The starting design was an 81-residue helical minibinder against a rhodanese domain-containing protein from a viral metagenome.

Target sequence: MEWFIKKKSDNIQVGFENMKLAIENKYVIINTLPIDEQSCLIYSTIHANTEETIINNMLLKDEDNIIIIYGRNSTDKSPNIKCDQLKQLGFDKVYIYNGGLFEWLLLQNIYGESEFPTTINCKDLLIFREPTIKIP

Starting design: GSSKVSEERKKELKEILESFGFNEDEIKEIFKLLDNEDVDLRVVGQRIIKLIKEKDQLDKEKIEKLIEIFHKILEEIEENQ

All structures and binding outcomes here came from computation, and none was measured.

The binder lay against the target with helices 3 and 4. Its L41, R42, F70 and L74 gathered around target F102, while its I49, I63 and I67 covered a nonpolar stretch formed by target L106, L107 and I110. Binder K53 hydrogen-bonded to the backbone of target N109, and binder H71 to target S74 and E103. Binder E64 sat near a like charge, target E17.

Each mutant was made from, and compared with, the best design so far, called the template.

## Mutant 1: Q46Y, I49Y

With Q46Y and I49Y in helix 3, predicted affinity decreased sharply. Binder Y46 gave up the glutamine's contact with target L126. Y49 hydrogen-bonded to the backbone of target N109 but left L106, and binder K53 lost its hold on N109 and I110. The tyrosine may have displaced that lysine. The template was kept.

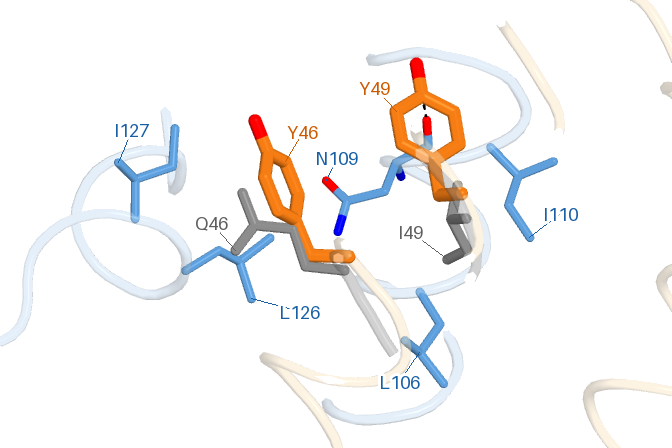
I49Y and Q46Y near target L106, N109, I110 and L126, with old side chains gray, new ones orange and target residues blue. Dashes in these pictures mark polar contacts in a single prediction; the text counts only contacts that most of the models share.

## Mutant 2: L58V, E75A

L58V and E75A together increased predicted affinity. In a binder loop, L58 had only grazed target I110, whereas V58 rested against target Y111. Position 75 in helix 4 remained marginal to target T75. The new nonpolar contact was a plausible, though not isolated, cause. Both mutations entered the template.

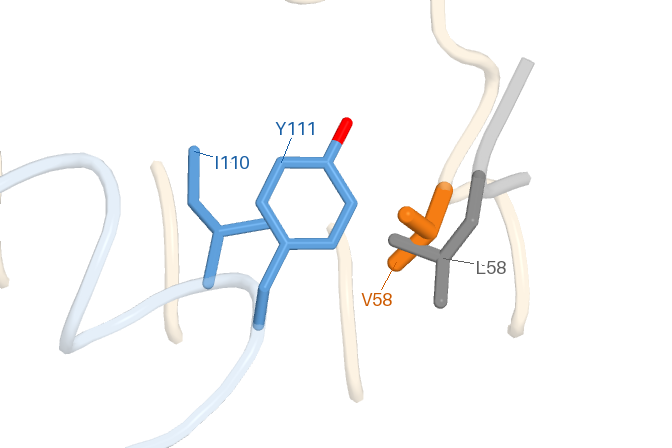
L58V beside target I110 and Y111.

## Mutant 3: L41I, I63E, E64K

Combining L41I, I63E and E64K decreased predicted affinity steeply, and no reliable bound structure emerged. In the template, binder L41 had touched target F102, and I63 had covered target I110 and Y111. A carboxylate on that nonpolar surface could have outweighed any benefit of reversing the charge near target E17. None was retained.

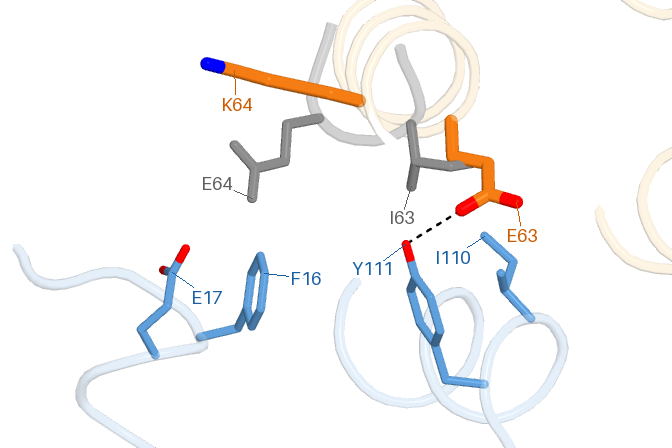
I63E and E64K with target F16, E17, I110 and Y111.

## Mutant 4: E64Q, I67R

Predicted affinity decreased with E64Q and I67R in helix 4. Binder Q64 removed the like charge near target E17 but found no stable partner. R67 formed a salt bridge with target E103 and reached F16, yet gave up the isoleucine's contact with L107, while binder H71 left target G99. The ion pair apparently did not repay the lost packing, and the template stood.

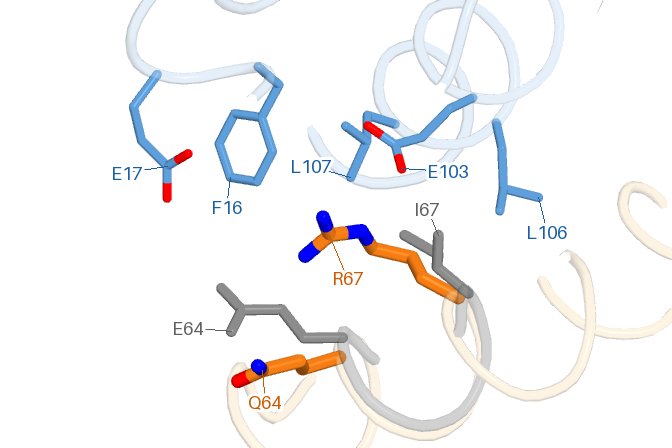
I67R and E64Q among target F16, E17, E103 and L107.

## Mutant 5: K53L, K60I

The pair K53L and K60I brought a large decrease in predicted affinity. Binder I60 gained contact with target Y111, but L53 could not replace the lysine's hydrogen bond to the target N109 backbone and scarcely reached I110. That loss probably mattered more than the gains, which included binder V58 meeting target I110. Both mutations were dropped.

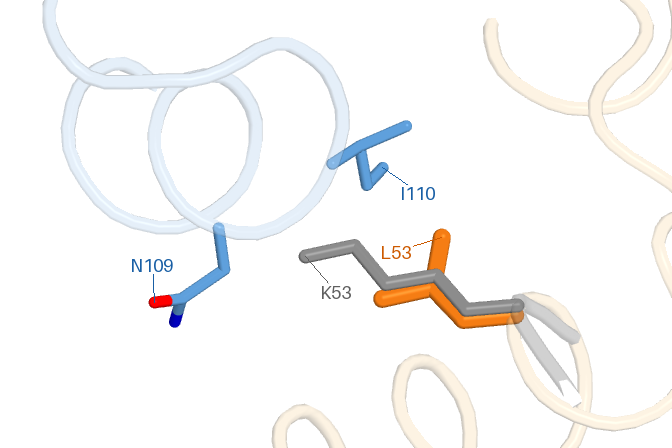
K53L next to target N109 and I110.

## Mutant 6: Q46E, E78R

Q46E with E78R left predicted affinity essentially unchanged. Binder position 46 stayed at the fringe of target N109. R78 added a hydrogen bond to the target T75 backbone, and binder K53 gained one to target N109. Such exposed bonds compete with water, which may explain why they added little. The template stayed.

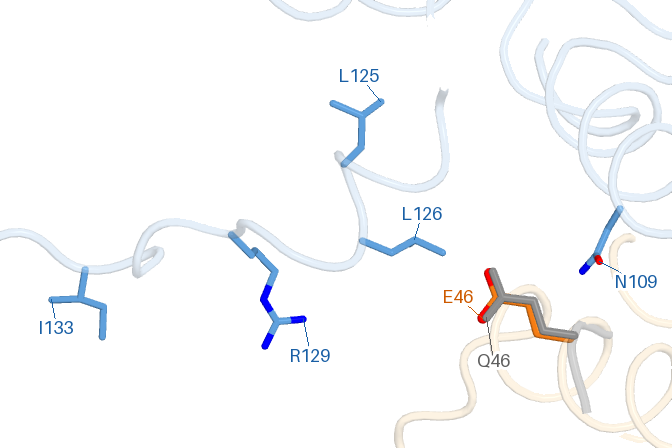
Q46E near target N109, L126 and R129.

## Mutant 7: L41A, I49D

After L41A and I49D, predicted affinity decreased greatly, with no dependable pose. Alanine shortened a binder side chain that had reached target F102, and aspartate put a charge where isoleucine had met target L106, N109 and I110. Either could have undermined the nonpolar core, and neither was kept.

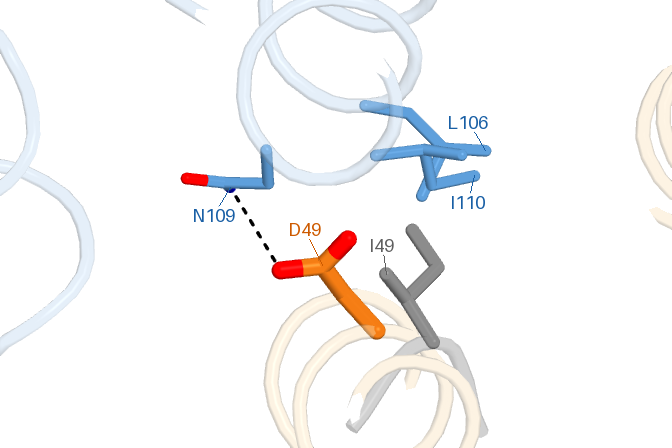
I49D with target L106, N109 and I110.

## Mutant 8: L41Y, K60L, E64V

The triple mutant L41Y, K60L, E64V showed decreased predicted affinity. Binder Y41 kept target F102 and hydrogen-bonded to N73, L60 met target Y111, and V64 met target F16. However, binder F70 lost target L106 and binder H71 lost target G99. The new contacts may have come at the cost of helix 4's seating. The template was unchanged.

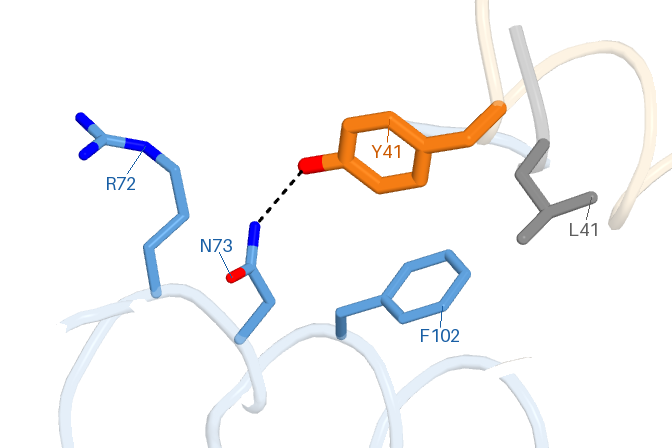
L41Y beside target R72, N73 and F102.

## Mutant 9: L41K, K60L

Predicted affinity decreased heavily for L41K with K60L, and the binder could not be placed with confidence. Binder K60 had been peripheral to target E17 and Y111, and leucine there had allowed a pose in mutant 8. Suspicion therefore fell on the new charge beside target F102. The pair was discarded.

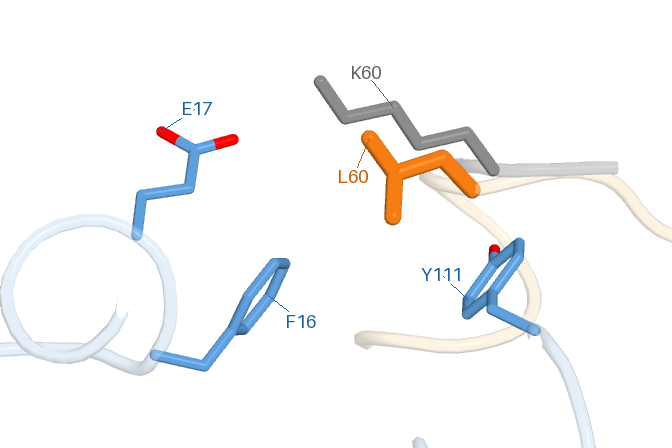
K60L near target F16, E17 and Y111.

## Mutant 10: E64R, E78L

E64R and E78L produced a marked decrease in predicted affinity. Binder R64 formed no lasting contact despite the nearby target E17, and L78 touched target T75 as the glutamate had. The contacts did not explain so large a drop. Neither mutation went forward.

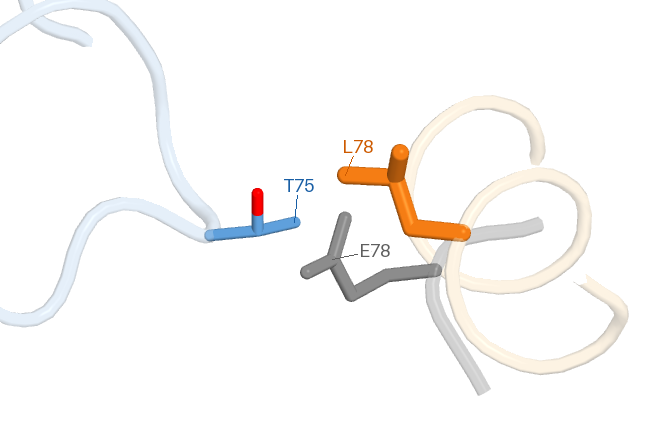
E78L against target T75.

## Mutant 11: F70L, L74E

When F70L was paired with L74E in helix 4, predicted affinity decreased strongly. Binder L70 kept target F102 but lost L106. E74 stayed against target N73 and F102 and hydrogen-bonded to S74. Holding a carboxylate against an aromatic face likely cost more than that bond returned. The template was retained.

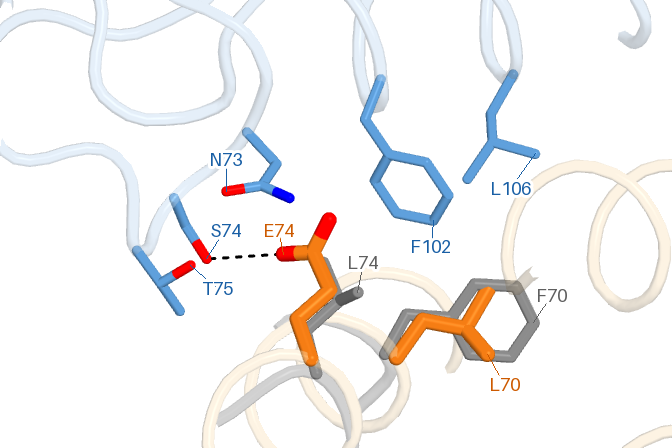
L74E and F70L with target N73, S74, F102 and L106.

## Mutant 12: S2N, E37P, R42L

S2N, E37P and R42L increased predicted affinity. Binder loop positions 2 and 37 had no stable target contact before or after. In helix 3, R42 had touched only target F102, whereas L42 also reached L105 and L106. A nonpolar side chain plausibly suited this patch better, though the loop mutations may have contributed. All three joined the template.

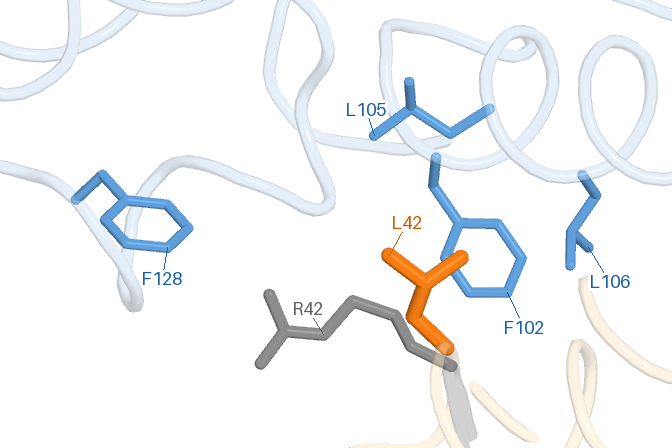
R42L among target F102, L105 and L106.

## Mutant 13: F70M, E78D

Predicted affinity held about level with F70M and E78D. Binder D78 still touched target T75. M70 kept target F102 and lost L106, while binder H71 gained F102. Losing that L106 contact was thus tolerable here, which pointed further toward L74E in mutant 11. The template was not replaced.

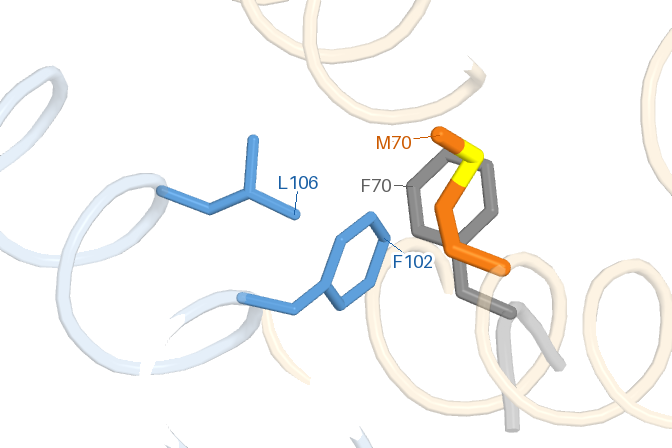
F70M beside target F102 and L106.

## Mutant 14: L41M, I49F

With L41M and I49F, predicted affinity increased. Binder M41 preserved the contact with target F102, and F49 lay against target L106 and I110 while releasing N109. Binder K53 and V58 gained packing with target I110, and binder E64 with target F16. Unlike the earlier tyrosine, phenylalanine had no hydroxyl to compete for the N109 backbone, which may have helped. Both mutations were carried forward.

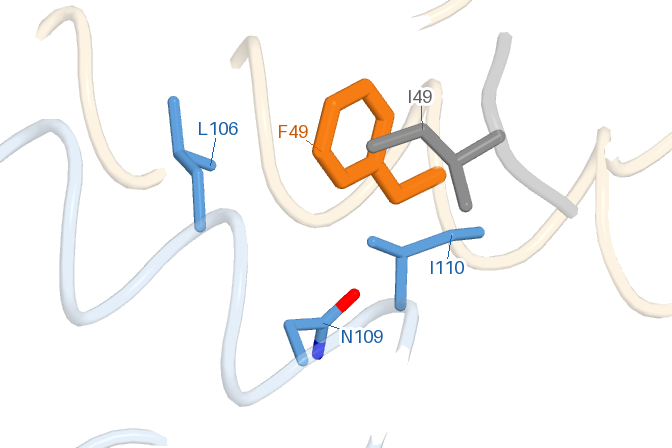
I49F with target L106, N109 and I110.

## Mutant 15: I63P, F70Y

I63P plus F70Y decreased predicted affinity substantially. Binder P63 kept target I110 but lost Y111, and Y70 kept target F102 but lost L106. Binder M41 also left F102, and K53 lost its bond to the target N109 backbone. Proline may have distorted helix 4, or the added hydroxyl may have fitted poorly. Both were set aside.

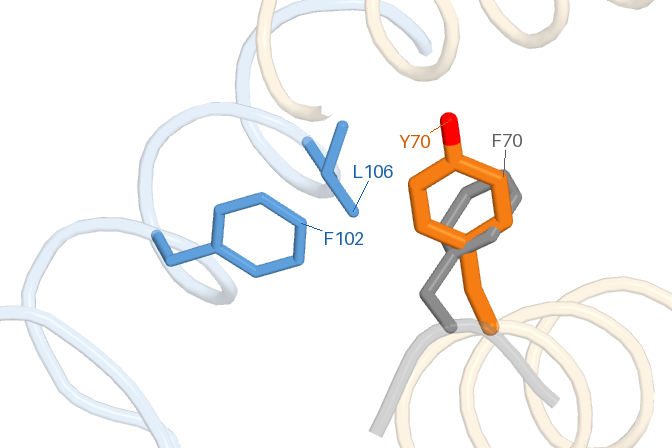
F70Y next to target F102 and L106.

## Mutant 16: G45V, F49W, A75S

A large decrease in predicted affinity followed G45V, F49W and A75S. Binder V45 reached target F102 and L106, and W49 added contact with target N109 and a hydrogen bond to the L106 backbone. S75 remained marginal. Meanwhile, binder M41 lost target F102, and L42 lost target L105 and L106, suggesting that the extra bulk pushed helix 3 away. None was adopted.

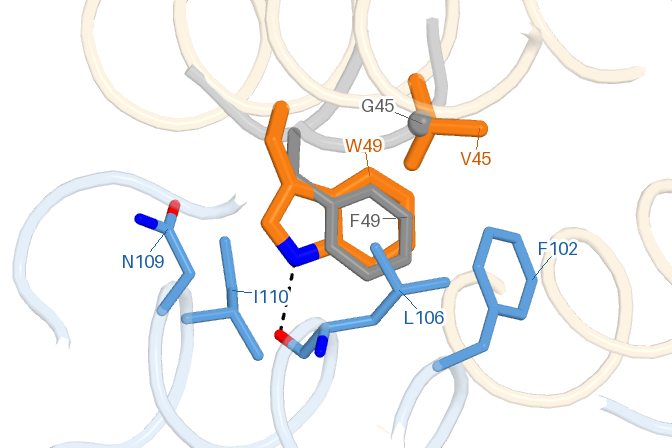
F49W and G45V among target F102, L106, N109 and I110.

## The final design and what the target favored

Mutant 14 was the best overall, with a confidently modelled interface and a large increase in predicted affinity over the start. It carried S2N, E37P, L41M, R42L, I49F, L58V and E75A.

Final design: GNSKVSEERKKELKEILESFGFNEDEIKEIFKLLDNPDVDMLVVGQRIFKLIKEKDQVDKEKIEKLIEIFHKILAEIEENQ

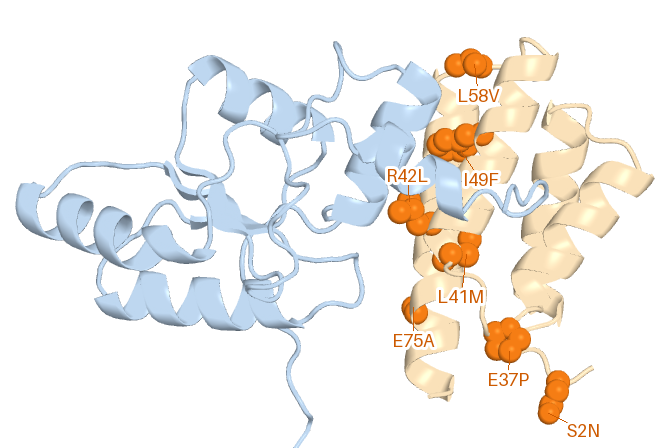
The final complex, with the target pale blue, the binder pale orange and side chains that differ from the start as orange spheres.

Since mutations were always combined, individual preferences remained inferences. The predictions favored nonpolar cover over the target surface running from F102 through L105, L106 and L107 to I110 and Y111. Around target F102, that meant binder M41, L42, L74 and phenylalanine or methionine at 70. Farther along, it meant binder F49, V58, I63 and I67. The best design also kept polar anchors, with binder K53 bonded to the target N109 backbone and binder H71 to target S74 and E103.

The predictions disfavored mutants with charges at binder positions 41, 49, 63, 67 or 74, proline at 63, tyrosine at 49, or added bulk at 45 together with tryptophan at 49. No mutant that removed the like charge at binder E64 improved, and polar swaps at 46 and 78 made little difference. Overall, the models favored well-fitted nonpolar side chains that left neighboring contacts intact over additional hydrogen bonds or salt bridges.